Engineer: A tyrosine stands at the end of an exposed strand on our target, a receptor protein-tyrosine kinase. How does this 87-residue minibinder meet it?

Target: MSRLKDPNIIRLLAVCICSDPLCMITEYMENGDLNQFLSRHEPEGQLALISNAPTVSFSNLCYMAGQIASGMKYLSSLNFVHRDLATRNCLVGKNFTIKIADFGMSRNLYSGDYYRIQGRAVLPIRWMSWESILLGKFTTASDVWAFGVTLWEILNFCKEQPYSQLTDEQVIENTGEFFRDQKRQIYLPQPGLCPDSLYKMMLSCWRRNTKERPSFQEIHRALLE

Starting binder: GKIIEEKSYSDLTEEDVEEILEEIFDNPEQLKKMKELLKSIFKSAFKENINIQVDIEMQKGKYEYLIRIFYISENGIPKYKVKVYKF

Predicted structure:
């Protein structure tokens, strides 16, 4: 049983992992996962009025991202490494409330977000830091990298997969460029809704040196501003 | 996998949920254990007055299934929704 208690972490009630079928029980979040939620919404503005789609303001995008940062701050304080932070693994409740979720079931629903190695291992390579892909190292710093990608998804209303112009193989090759750090690495582009200061924070999440990446406390503070 | 089939069910009773599971499960022992587990979970959810989501992932032949069960209590009355994905 999980002892994780935080307003932005899904309440895990039970997991049956030792028998077939696999079963996971969590609290209900009425608006489903954040990826699906945002993909059916539009930014506020003239386009949203014409399309009749429900909207999310920039203020509410930052509120949702801030809650993810707050939940990750809690997890990191316990030395818990999530390893698969992405909008697909965040759940939306009433009034744009966010809870970070557990963790295994997204592979089938979002199979295109995972790269299969030798038919066994499945890895969310487009959210993984260079050291996670190349060295197999997962730390709070690699979760910070994944948060930067998650924030990028949010500010793009989840309309586009990270590095959508690159094949899976090209994404993996790009991690080698981050390691070499000779200015050949490809960064996710600044989203149209994203202010320069927030994009600078995203870029800091993707620094080669893990120690130079921000903490989740610093990220949370930046998103409150 | 790609989703081959998606089915949604609303306004269900607990018995309706069990009937859906009976159509998907082909191992009677697994079905019995799952029904017992779900009864315990739903009883606890009712007692604690919480709404829950139960995800069941299983394989049947060459296909994979995700069964997503929502238990939602409205004014003390349990209501169930189910989504079944086949891959």

Analyst: All structures and binding effects here are predictions, with nothing measured. The binder's second strand pairs with the target's backbone from Leu22 to that tyrosine, Tyr28. A binder helix covers target Pro21, Cys23 and Ile25, while later strands reach target Leu109. Each mutant is compared with the parent, the best design so far.

Engineer: Binder Asn51 packs against target Tyr28 and hydrogen-bonds to its backbone, and binder Tyr85 rests on target Leu109. What about Asn51 to Asp with Tyr85 to His?

Analyst: The pair is predicted to be harmless, and the parent stays. Both keep their contacts, probably because Asp resembles Asn in shape and His still offers a ring.

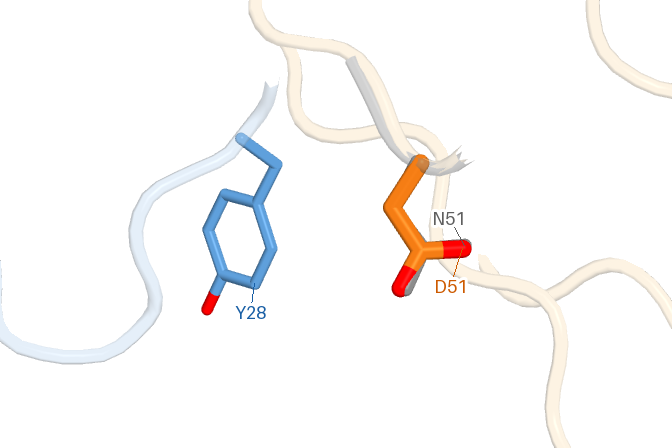
Asn51 to Asp beside target Tyr28, with the old side chain gray, the new one orange and the target blue. Dashes in these pictures mark polar contacts in a single prediction; the text counts only contacts that most of the models share.

Engineer: Binder Ile52 touches target Leu13 and Ile25, and binder Phe87 touches target Asn108 and Leu109. Suppose both become Val?

Analyst: That is predicted to be very harmful, and no reliable binding arrangement emerges. Shrinking two hydrophobic contacts may leave too little grip, though their effects cannot be separated.

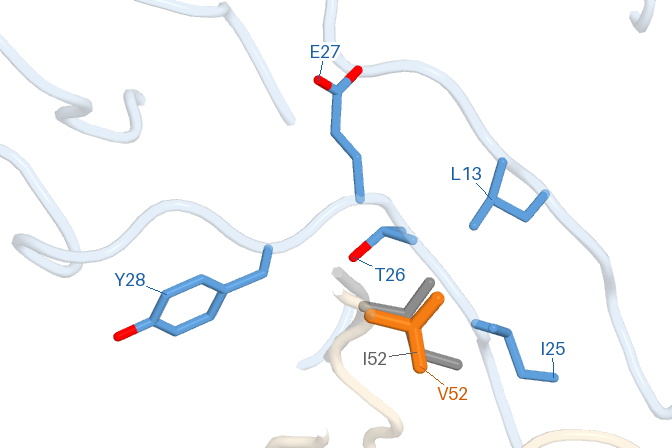
Ile52 to Val near target Leu13, Ile25 and Tyr28.

Engineer: And Ile3 to Val with Gln53 to Tyr? Ile3 grazes target Leu109, and Gln53 pairs with the backbone of target Thr26.

Analyst: This mutant underperforms in silico. Tyr53 keeps the pairing and adds packing on target Thr26 and Tyr28, but Val3 loses touch and binder Gly1 loses its hydrogen bond to target Ser111. The loosened N-terminus may outweigh the gain.

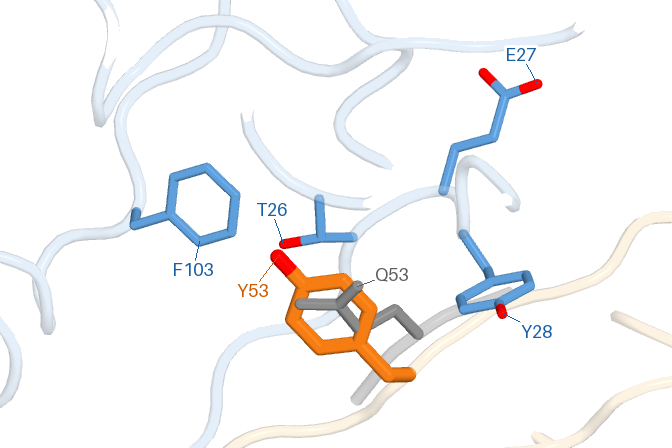
Gln53 to Tyr among target Thr26, Glu27 and Tyr28.

Engineer: Binder Glu57 pairs with target Leu22, packs on Met105 and hydrogen-bonds to Asn108. What if Glu57 goes to Ser, and Phe87, on target Asn108 and Leu109, to Asp?

Analyst: The mutant is predicted to bind worse. Ser57 keeps the first two contacts but falls short of Asn108, and Asp87 leaves Leu109. A small charged group is probably a poor cover for leucine, though either substitution could contribute.

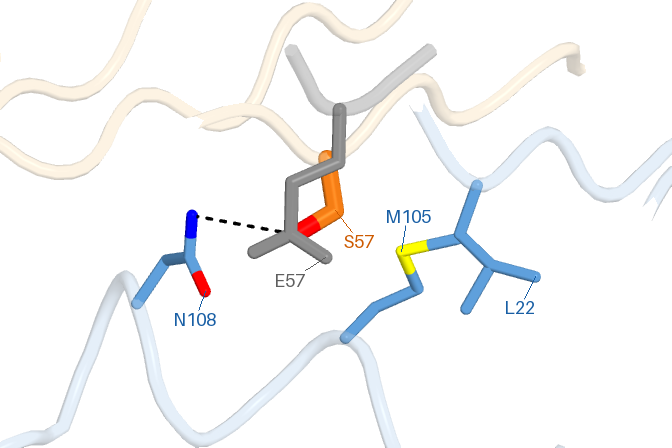
Glu57 to Ser with target Leu22, Met105 and Asn108.

Engineer: In the binder's helix, Ile41 sits on target Ile25. What does Ile41 to Tyr do?

Analyst: It is predicted to stabilize the complex, and this mutant becomes the parent. Tyr41 keeps Ile25 and also reaches target Ala14, suggesting that a ring covers this nonpolar patch better.

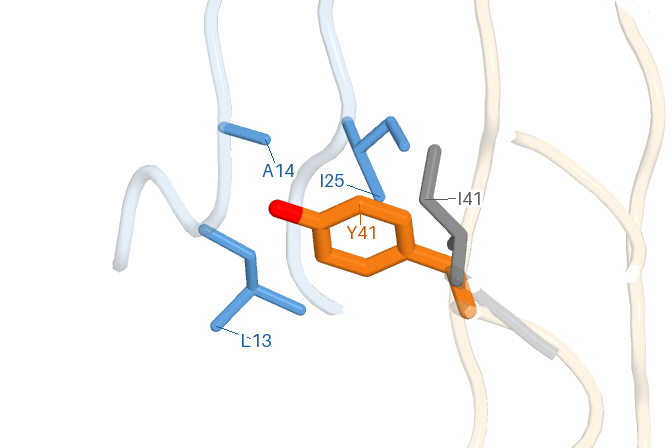
Ile41 to Tyr beside target Leu13, Ala14 and Ile25.

Engineer: Binder Val54 also packs against target Ile25. How does Val54 to Ala fare?

Analyst: It is level with the parent by the score and is not kept. Ala54 only brushes target Met24 and Ile25, so its neighbours presumably supply enough packing.

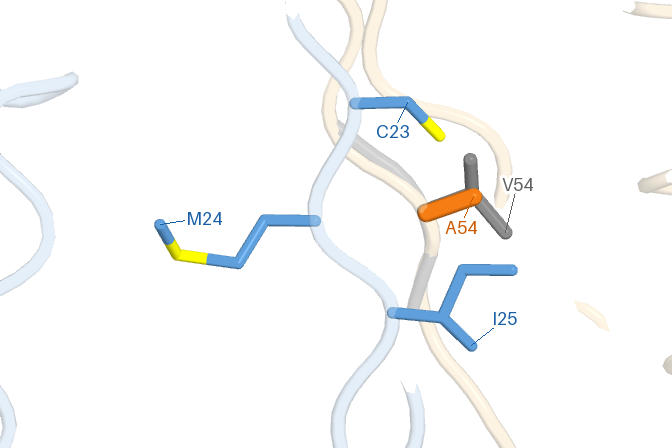
Val54 to Ala near target Cys23, Met24 and Ile25.

Engineer: What about Val54 to Ala together with Ser10 to Glu, at a loop position with no lasting target contact?

Analyst: The combination is predicted to be harmless, leaving the parent in place. Glu10 stays off the interface, and binder Ile56 picks up target Cys23, perhaps offsetting the smaller Ala54.

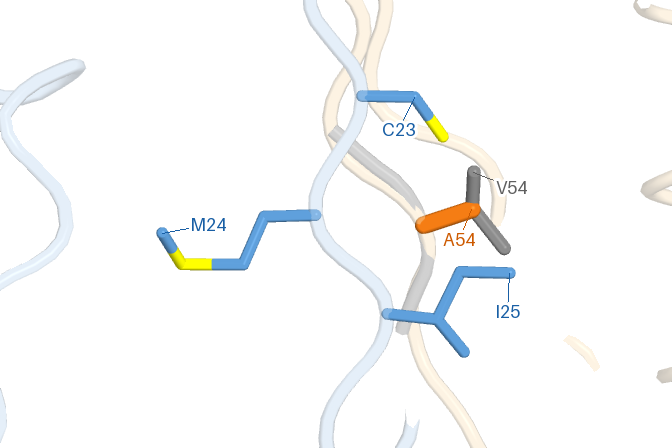
Val54 to Ala, in the double mutant, near target Cys23, Met24 and Ile25.

Engineer: Binder Met34 lies across target Pro21 and Cys23, and Tyr85 on target Leu109. Take Met34 to Val and Tyr85 to Leu.

Analyst: The pair is predicted to destabilize the complex severely, leaving no dependable placement. Val is shorter and less suited to a helix, while Leu lacks Tyr's ring and hydroxyl. Either could be responsible.

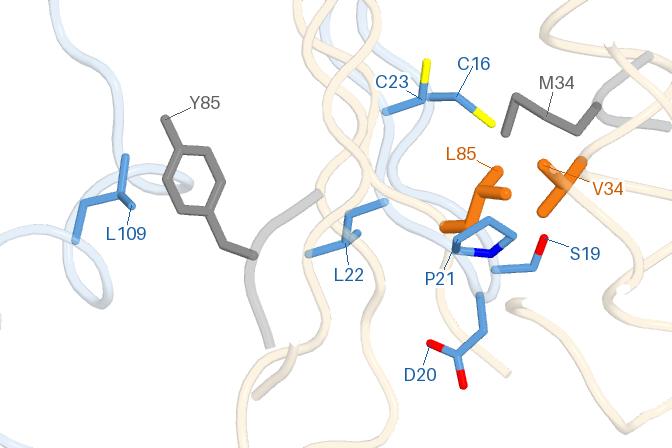
Met34 to Val and Tyr85 to Leu, overlaid on the parent's pose, with target Pro21, Cys23 and Leu109.

Engineer: How about Glu57 to Pro, where the binder meets target Leu22, Met105 and Asn108?

Analyst: Pro is predicted to be harmful. It retains only Met105 of the three. Proline has no backbone amide hydrogen to donate, which likely explains the lost pairing with Leu22.

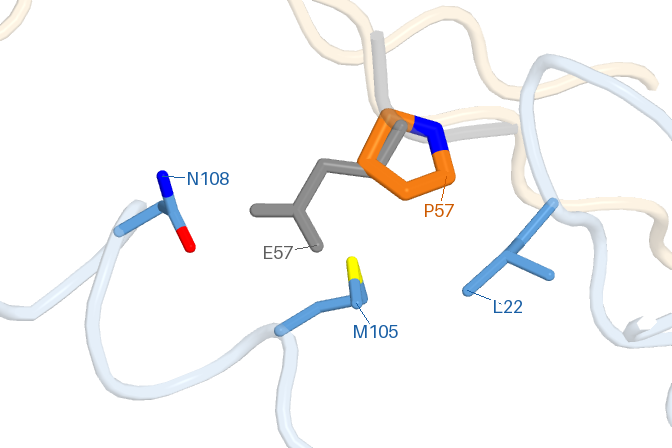
Glu57 to Pro with target Leu22, Met105 and Asn108.

Engineer: Binder Tyr41 covers target Ala14 and Ile25, and binder Ile72 touches target Tyr28. What follows from Tyr41 to His with Ile72 to Leu?

Analyst: This mutant outperforms the parent in silico, and both substitutions carry forward. His41 keeps Ile25 but gives up Ala14, and Leu72 stays on Tyr28. The contacts do not explain the gain.

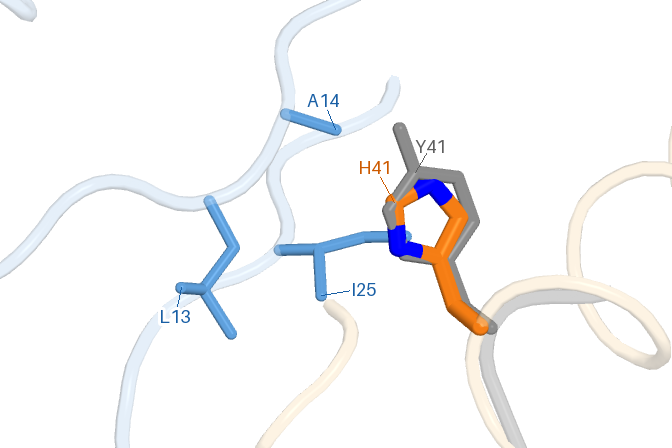
Tyr41 to His beside target Leu13, Ala14 and Ile25.

Engineer: In this parent, Gln59 makes a backbone hydrogen bond to target Asp20, and Tyr85 still meets target Leu109. What of Gln59 to Val with Tyr85 to Gln?

Analyst: The result is inferior by the score. Val59 has no stable contact, and Gln85 only skims Leu109. Both losses may count, since a flexible amide covers leucine less well than a ring.

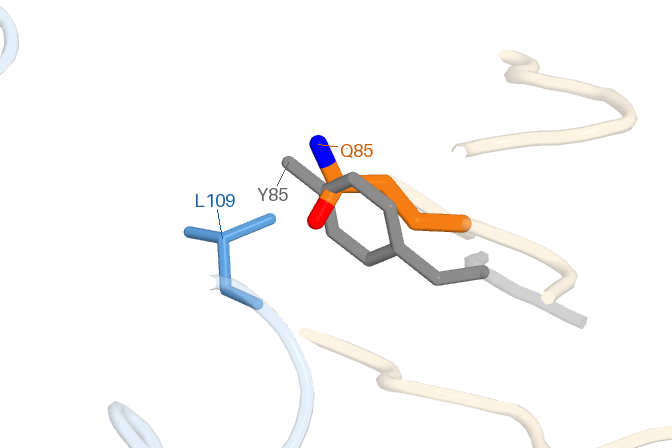
Tyr85 to Gln beside target Leu109.

Engineer: Consider Arg68 to Pro with Phe87 to Leu. Arg68 grazes target Leu109, while Phe87 packs on it and Asn108.

Analyst: The mutant is predicted to bind far worse. Pro68 makes no lasting contact, Leu87 only brushes its partners, and the binder's N-terminus now meets target Gln36. Proline may distort the binder's third strand and shift the pose, but the smaller Leu could matter too.

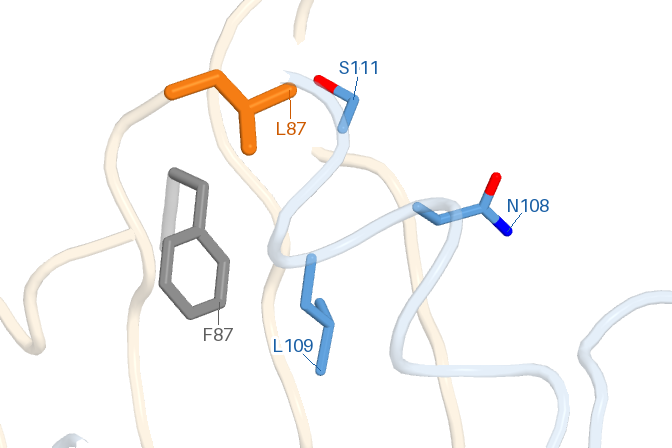
Phe87 to Leu, with the parent overlaid on the mutant's pose, near target Asn108, Leu109 and Ser111.

Engineer: What about Tyr85 to Phe alone, against target Leu109?

Analyst: It is predicted to be very harmful, with no trustworthy docking. Only a hydroxyl is removed, and the contacts do not explain so large an effect. Since His was tolerated in an earlier pair, the position may need a ring bearing a polar group.

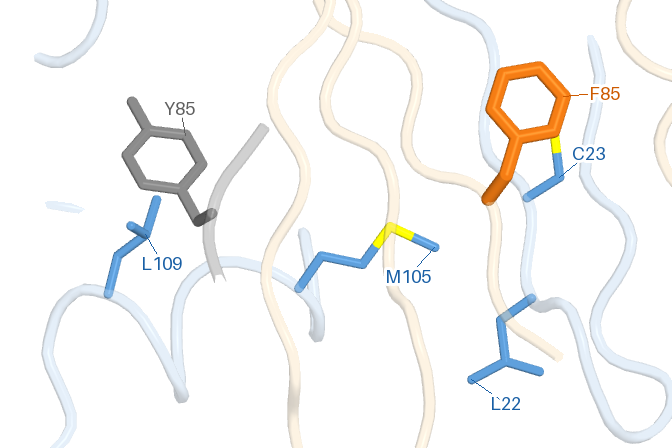
Tyr85 to Phe, overlaid on the parent's pose, with target Met105 and Leu109.

Engineer: Binder Ile50 lightly touches target Arg11 and Leu13, and Glu57 holds target Leu22, Met105 and Asn108. Suppose Ile50 goes to Glu and Glu57 to Arg?

Analyst: Together they are predicted to be helpful, giving a new parent. Glu50 takes over a salt bridge to Arg11 from binder Glu48. Arg57 keeps the strand pairing and Met105, adds packing on Leu22, and trades the Asn108 hydrogen bond for one to the backbone of target Gly104. Charge matching and longer reach may both contribute.

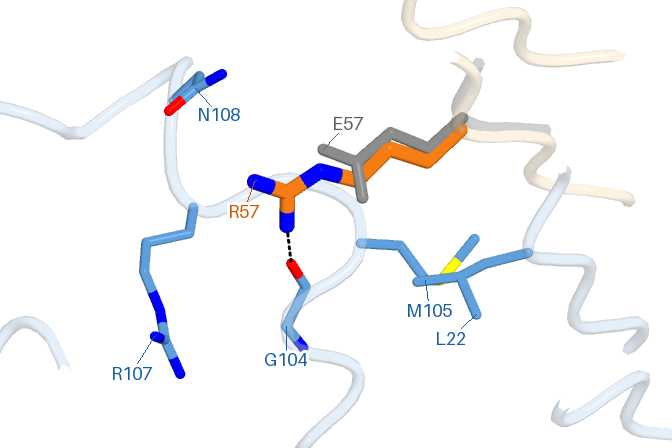
Glu57 to Arg among target Leu22, Gly104, Met105 and Asn108.

Engineer: Binder Phe25 rests on target Pro21, and Glu50 pairs with target Arg11. What if both become Tyr?

Analyst: That mutant underperforms badly in silico. Tyr25 stays on Pro21, but Tyr50 only grazes target Leu13. The salt bridge disappears, as does binder Ile52's packing on target Ile25. Losing the charge is a plausible cause, though Tyr25 may share the blame.

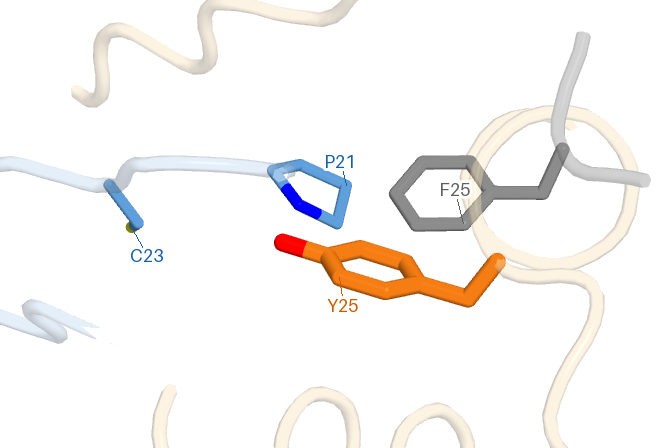
Phe25 to Tyr beside target Pro21 and Cys23.

Engineer: Binder Asn51 and Phe70 both lean on target Tyr28. How about Asn51 to Ser with Phe70 to Glu?

Analyst: No real change in binding is predicted, so the parent stands. Both still pack on Tyr28, and Ser51 keeps the backbone hydrogen bond. That bond needs no particular side chain, and this edge is probably exposed enough to accept a charge.

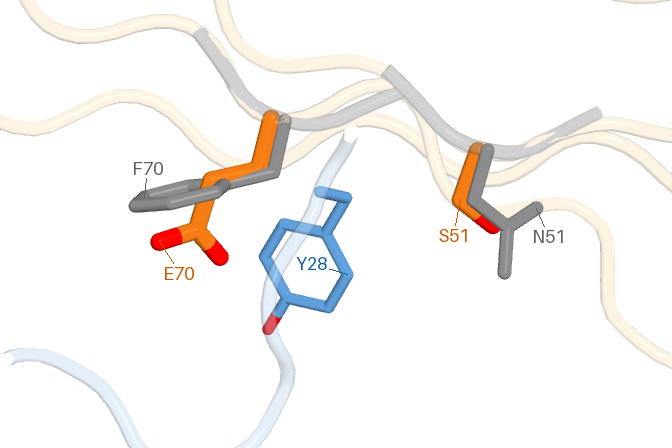
Asn51 to Ser and Phe70 to Glu around target Tyr28.

Engineer: Binder Glu64 hydrogen-bonds to target Asn108. What does Glu64 to Asp do?

Analyst: It is predicted to destabilize the complex. Asp64 hardly reaches Asn108, and binder Arg57 loses its bond to target Gly104. With the charge unchanged, the shorter side chain is the likely cause.

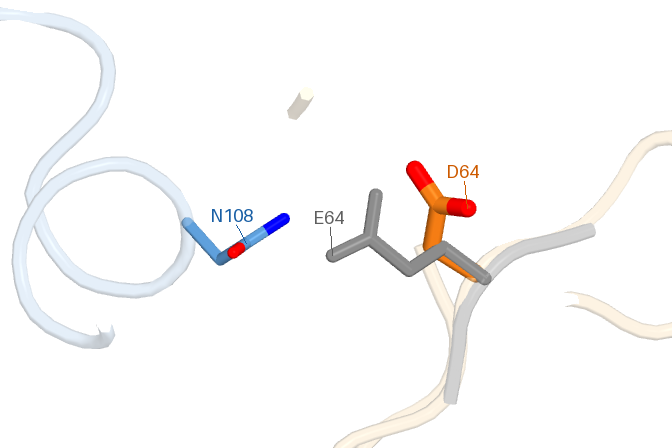
Glu64 to Asp beside target Asn108.

Engineer: Which design comes out best?

Analyst: The one carrying Ile41 to His, Ile50 to Glu, Glu57 to Arg and Ile72 to Leu. It is predicted to bind far better than the start, with a confidently modelled interface.

Final binder: GKIIEEKSYSDLTEEDVEEILEEIFDNPEQLKKMKELLKSHFKSAFKENENIQVDIRMQKGKYEYLIRIFYLSENGIPKYKVKVYKF

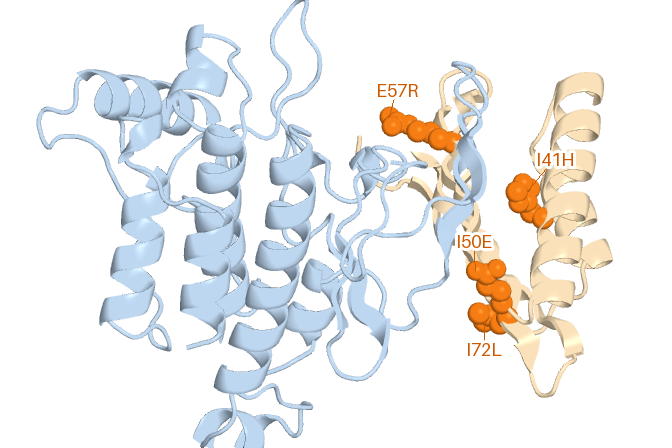
The final complex, with the target pale blue, the binder pale orange and side chains changed from the start as orange spheres.

Engineer: So what does this target want from a binder?

Analyst: The predictions favor unbroken backbone pairing from binder positions 51, 53, 55 and 57 to target Tyr28, Thr26, Met24 and Leu22. Around it, they favor nonpolar cover from binder Phe25, Met34 and Ile52 over target Pro21, Cys23 and Ile25, with a ring at binder position 41. Target Leu109 is best served by binder Phe87 and Tyr85, whose polar ring seems to matter.

The favored polar contacts are binder Glu50 to target Arg11, binder Arg57 to target Gly104, and binder Glu64 to target Asn108, although the first two only appear as a pair. Binder positions 10, 51, 54 and 70 tolerate the substitutions tried. The predictions argue against proline in the strands, Phe at 85, Asp at 64 and, from paired substitutions only, smaller side chains at 34, 52 and 87.